Engineer: Which surface of the target does the binder cover?

Analyst: A helix face with neighbouring strands and loops, on a nuclear transport factor 2 family protein from Pseudomonadota. Nothing here is measured: structures and binding effects are all computed.

Engineer: The target is MSTARELLVEFFDCLRNLNTSVDRCVELFADDGVFEFPYLPTVGLDGRFQGKAEIRGVLELIRSNFVSFTLSKIDIHELKDGSGLFTEYHSECFVGGTERVYAQDYVSRLVVENGKIKLLREYLNVILTARALLPNGLADVPESALAMKG

The starting nanobody, numbered sequentially, is QVQLQESGGGLVQAGGSLRVSCAASGRTFRLFSIAWFRQAPGKEREFLAAMNWAGVTEYGDSVRGRFTISRDYAKNSVDLQLDGLRPEDTAVYYCAASYRIIGLSRPEDYDYWGQGTQVTVSS

Predicted structure:
């Protein structure tokens, strides 16, 4: 059975090769696995994807919009009981068809169950996300997204 | 893979209104950018409006202020409200889908297309 570290390393390899790896990446997840970004809703983006169909959709979105992923500064903190890990890492890519650079610093939680990713939760800087991915940057953040602070 | 089905076309008098809807199958619909185009006989497809998966809208110049795009996440649909219709708005109206977030005004930006719905505006 794959360990949390092995699953994370495979996930990173998939991100570097998404043109050919979407199926492989989906299969790293449990059937009821969750890929989520808890802070994305604060800038108007969906942040929770449950099950292989939704996870495939977000991987296809990543593949369609981002090119030339580099991952660096990877620091992995495995839990003592083997149930998962936390990791910190830096990613950079280009937004397809533009000269925009999307650079991000992540803190992520990975939970393993029966050799599959049960949860991959990614914490990120939403200002960087909005500036890189929204057509008009922060001006495109919807007022309704700000109500989540409420 | 996504399948798109337009509805809501029909015959309307000049100055009238219609709502056309684009229904999509698939659990990933909320991740698509959805656009409306139209095509009259002998003309190229014309961009009308788009909404990306973050809810950001873009409108073609000829319809700005008259047409309104909206998304209904509960129904998995993207609608185009057509107001102030004119005989020159007569066309087949198509919805299209893409995972792209930016660069959404050209037909080649879209991978999935509906079959179209006819809108006819009489004098």
């Amino acid at each position: 059975m794959s360990t949390a570290r092995e699953l994370l390393v495979e996930f990173f390899d998939c991100l570097r090769n998404l043109n050919t790896s979407v199926d492989r990446c989906v299969e790293l997840f449990a059937d009821d696995g969750v890929f989520e970004f808890p802070y994305l809703p604060t800038v108007g983006l969906d942040g929770r994807f449950q099950g292989k169909a939704e996870i495939r959709g977000v991987l296809e979105l990543i593949r369609s919009n981002f090119v030339s992923f580099t991952l660096s500064k990877i620091d992995i903190h495995e839990l003592k009981d083997g149930s998962g890990l936390f990791t910190e890492y830096h990613s950079e890519c280009f937004v397809g068809g533009t000269e925009r650079v999307y650079a991000q610093d992540y803190v992520s939680r990975l939970v393993v169950e029966n050799g599959k990713i049960k949860l991959l939760r990614e914490y990120l800087n939403v200002i960087l996300t909005a500036r890189a991915l929204l057509p008009n940057g922060l001006a495109d953040v919807p007022e309704s997204a700000l109500a989540m602070k409420g | 893979q996504v399948q798109l089905q337009e509805s809501g076309g029909g015959l309307v008098q000049a100055g009238g209104s219609l709502r056309v809807s684009c229904a999509a199958s698939g659990r990933t619909f909320r991740l698509f950018s959805i656009a409306w185009f139209r095509q009259a006989p002998g003309k190229e497809r014309e961009f009308l409006a788009a909404m990306n998966w973050a809810g950001v809208t873009e409108y073609g110049d000829s319809v700005r202020g008259r047409f309104t795009i909206s998304r209904d996440y509960a129904k998995n649909s993207v609608d185009l409200q057509l107001d102030g219709l004119r005989p020159e708005d007569t066309a087949v109206y198509y919805c299209a889908a893409s995972y792209r977030i930016i660069g959404l005004s050209r037909p080649e930006d879209y991978d999935y297309w509906g079959q179209g719905t006819q809108v006819t505006v009489s004098s």

Is binding worse or better with R30N+Y99S? In CDR1, R30 pairs with target D46 and E54, touches F49 and hydrogen-bonds to R48's backbone. In CDR3, Y99 lies against target G57, E60 and L61, its backbone bonding to N65.

Analyst: Much worse, by prediction, with no reliable pose. Losing both a charge and a ring probably weakens two anchors.

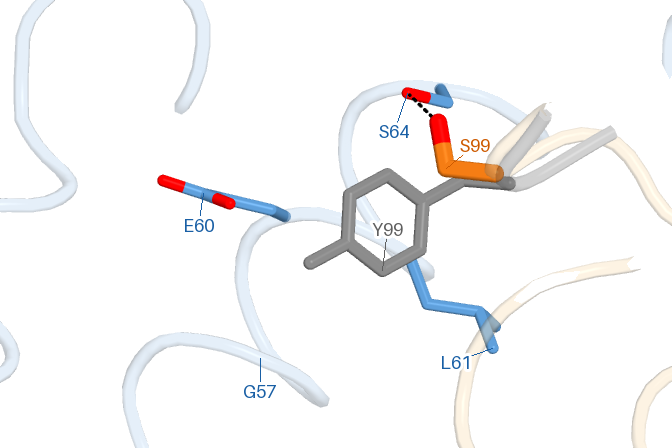
Y99S beside target G57, E60, L61 and S64, with the old side chain gray, the new orange and target residues blue. Dashes in these pictures mark polar contacts in a single prediction; the text goes by what most predictions agree on, which may be fewer bonds.

Engineer: Is R30N+R100H+I101H+I102Y worse than the baseline? Besides R30, it changes CDR3, where R100 grazes target N65, I101 contacts L61, N65 and L133, and I102 meets T98.

Analyst: Yes, predicted binding falls sharply and placement is uncertain. Polar histidine may suit those leucines poorly, but the replacements are confounded.

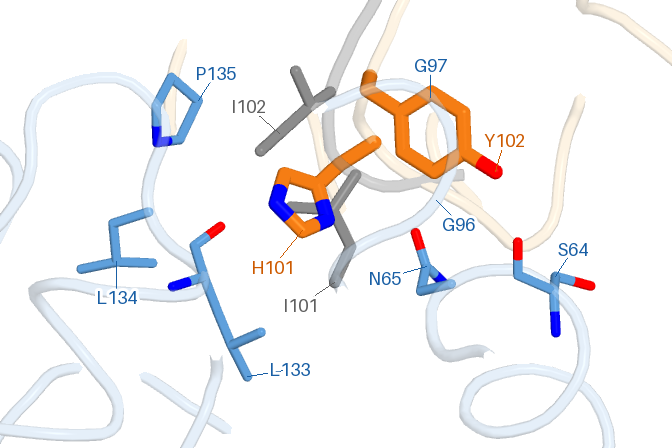
I101H+I102Y laid onto the earlier pose, near target N65, L133 and P135.

Engineer: Can I order R30H+L31I+W53F+V56R without losing binding? L31 sits against target F49, G57, V58 and L61. In CDR2, W53 covers target L45 and L61, and V56 touches P135 and D140.

Analyst: No, expect a large drop. Without a dependable pose, I can only suspect weaker charge pairing and hydrophobic fit.

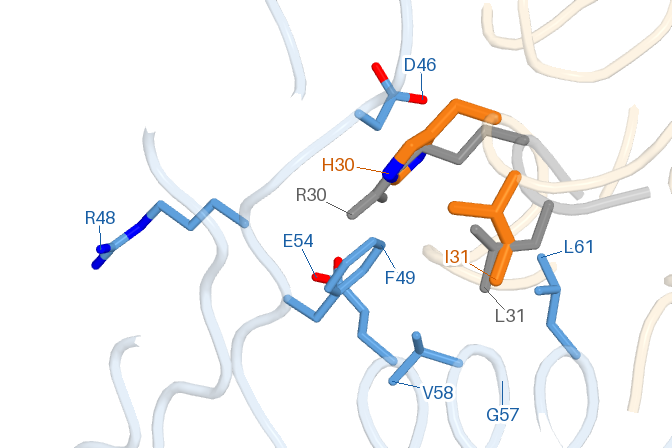
L31I+R30H near target D46, F49, E54 and L61.

Engineer: Worse or better with R30K alone, at the residue bridging target D46 and E54?

Analyst: Far better in the prediction, so it becomes the baseline. K30 keeps the E54 salt bridge and R48 backbone bond, and packs against D46, F49 and E54. W53 gains target L133, while binder R27 and T28 leave A53 and G57. Slimmer lysine may fit this acidic spot more easily.

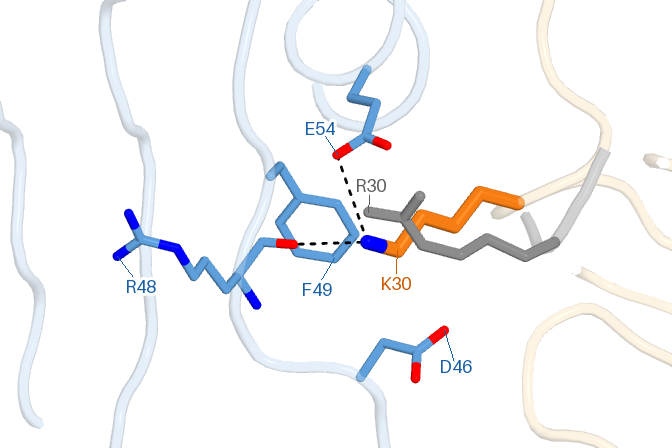
R30K among target D46, R48, F49 and E54.

Engineer: Is R27Q+Y99V worse than this baseline? CDR1's R27 pairs with target E60 but sits against the like-charged target R56. Y99 covers the helix.

Analyst: Yes, predicted to be much worse, with no convincing pose. Any relief from repulsion may be outweighed by losing the salt bridge and ring.

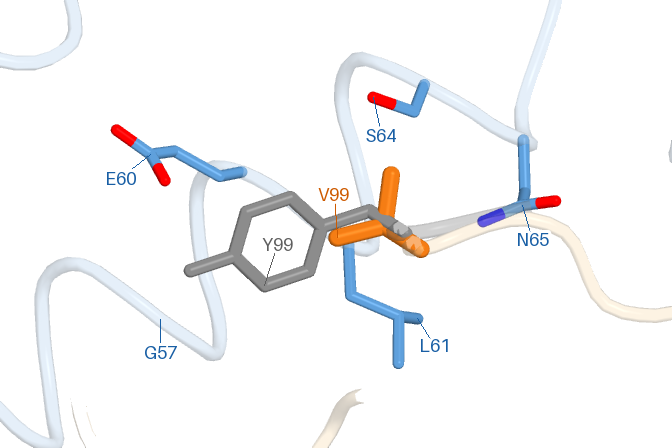
Y99V beside target G57, E60 and L61.

Engineer: Can I safely order N52E+R100V? CDR2's N52 only brushes target P135, and R100 brushes N65.

Analyst: No, binding likely drops steeply. Both positions remain peripheral, and I102 even gains target G97 and P135. The contacts don't explain the loss.

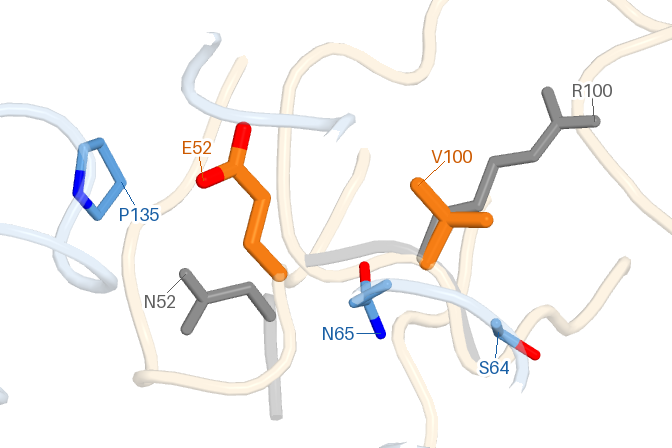
R100V+N52E near target S64, N65 and P135.

Engineer: Is V56R worse or better? The valine rests on target P135 and D140.

Analyst: Worse, as modelled. Arginine forms a salt bridge and backbone hydrogen bond with D140 but gives up P135, which I102 picks up. The charge pair may not repay the cost of stripping away water.

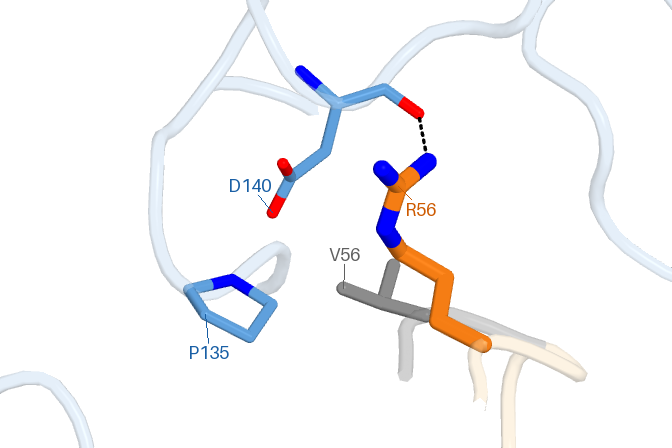
V56R beside target P135 and D140.

Engineer: Does Y99D+I101L bind worse than the baseline? Both old residues touch target L61 and bond to N65 through their backbones.

Analyst: Yes, far worse by prediction, and no pose is trustworthy. Aspartate near target E60 could be repelled, though it isn't isolated here.

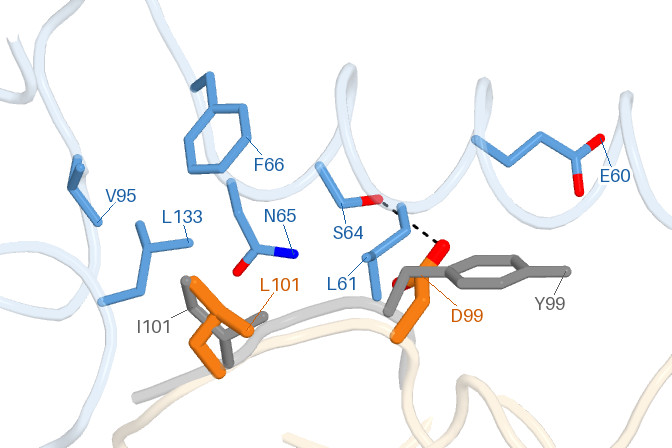
Y99D+I101L near target E60, L61, N65 and L133.

Engineer: Can I order K30D+L31A+Y99G+I101T without worry? K30 pairs with target E54, and the others surround L61.

Analyst: No, expect a heavy loss, with no settled pose. This plausibly sets acid against acid while stripping hydrophobic cover.

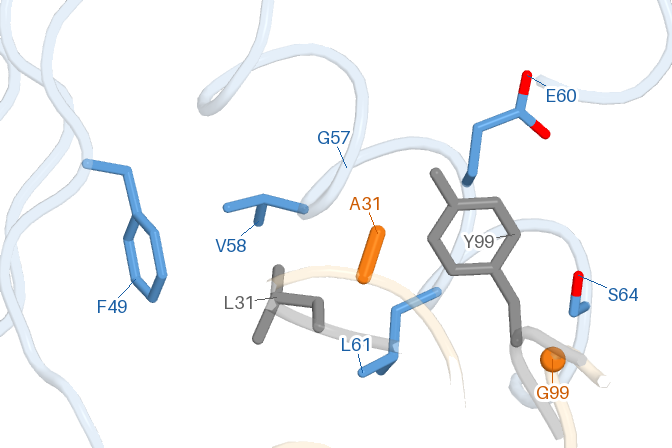
L31A+Y99G laid onto the earlier pose, near target F49, G57 and L61.

Engineer: Worse or better with K30H+W53F+Y99R+I101F? Again K30 holds target E54, and the other three share L61.

Analyst: Predicted binding is much worse, and placement is unreliable. Bulk alone apparently isn't enough, but I can't single out a replacement.

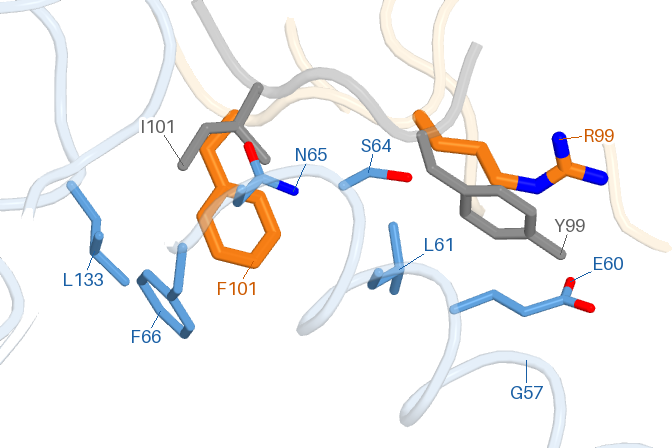
I101F+Y99R near target E60, L61, N65 and L133.

Engineer: Is Y99M alone worse than the baseline? It replaces the ring over target G57, E60 and L61.

Analyst: Yes, by a wide predicted margin. Methionine keeps those partners. K30 gains a salt bridge to target D46 but loses its R48 bond and its packing on F49 and E54, while I102 reaches target R100. The flat ring may help seat the whole binder.

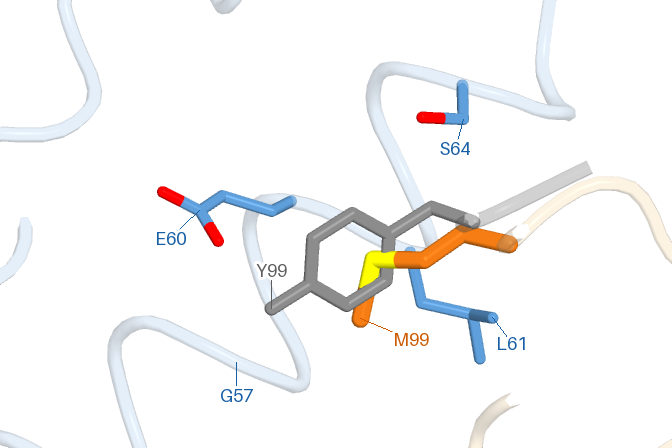
Y99M against target G57, E60 and L61.

Engineer: Can I order L31M+I34V+S98T+I101L without losing binding? L31 and I101 flank target L61, while binder I34 and S98 make no steady contact.

Analyst: Yes, binding should improve, and this becomes the baseline. M31 and L101 keep their predecessors' partners, the other two stay uninvolved, and I102 leaves target T98. Subtly better packing is plausible, but no single replacement earns the credit.

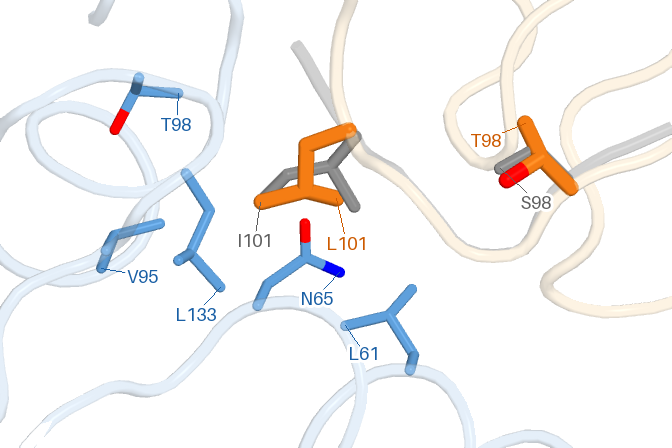
I101L+S98T near target L61, N65, V95 and L133.

Engineer: Is R27K+Y99R worse or better? R27 leans on target R56, and Y99 still covers the helix.

Analyst: Far worse, the prediction says. K27 loses contact, while R99 keeps tyrosine's partners and adds a salt bridge to target E60. Despite some new packing elsewhere, K30 again loses target R48 and F49, suggesting that the ring supports its position.

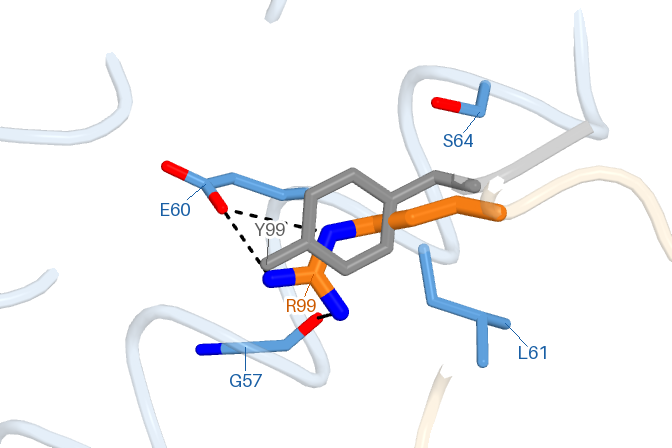
Y99R beside target G57, E60 and L61.

Engineer: Is V56R worse than the current baseline, where valine only skims target D140?

Analyst: No, predicted binding is comparable, so valine stays. Arginine packs against D140 and forms a salt bridge. With less valine packing to sacrifice, the exchange may break even.

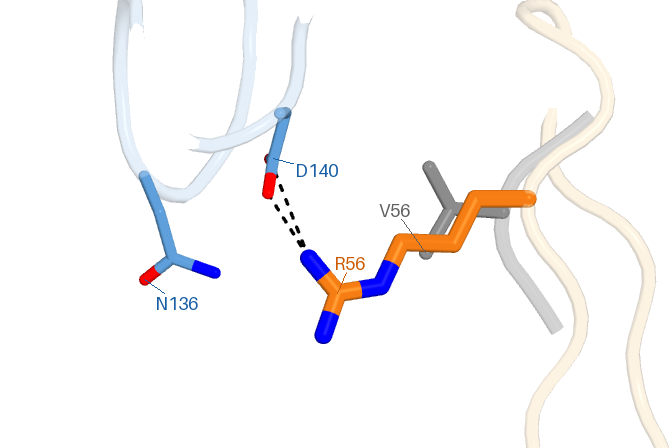
V56R near target N136 and D140.

Engineer: Can I safely order N52S+V56R? The old residues lightly touch target P135 and D140, respectively.

Analyst: Yes, binding should improve, and both carry forward. Binder R56 pairs with D140, S52 makes no steady contact, and W53 loses target L134. Since V56R alone is neutral here, serine makes the difference alongside arginine, perhaps by letting CDR2 settle. The contacts don't show how.

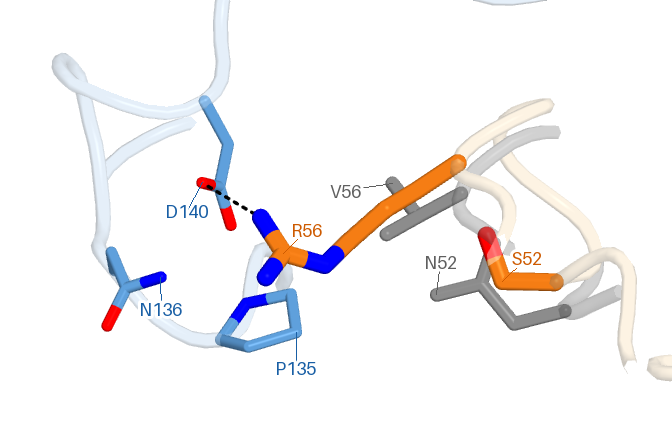
V56R+N52S near target P135, N136 and D140.

Engineer: Which design is best overall?

Analyst: That mutant, carrying R30K+L31M+I34V+N52S+V56R+S98T+I101L. It has a confident modelled interface and is predicted to bind far better than the start.

Its sequence is QVQLQESGGGLVQAGGSLRVSCAASGRTFKMFSVAWFRQAPGKEREFLAAMSWAGRTEYGDSVRGRFTISRDYAKNSVDLQLDGLRPEDTAVYYCAATYRLIGLSRPEDYDYWGQGTQVTVSS

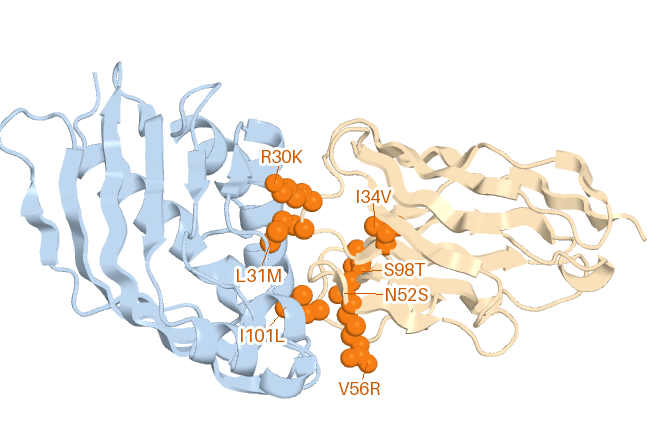
The final complex, with the target pale blue, the binder pale orange and changed side chains as orange spheres.

Engineer: What does this target want from a binder?

Analyst: The predictions favor hydrophobic cover around target L61 from binder M31, W53, Y99 and L101, with the backbones at 99 and 101 bonding to target N65. They favor lysine at binder 30, pairing with target E54 and bonding to R48's backbone. Arginine at binder 56 can reach target D140, but comes out ahead only together with S52.

They argue against replacing Y99, since every mutant doing so loses heavily, although only methionine is tried alone. Neutral or acidic residues at 30 and small or polar ones around target L61 also look risky, on evidence from combined replacements. An added salt bridge alone is no reason to expect tighter binding.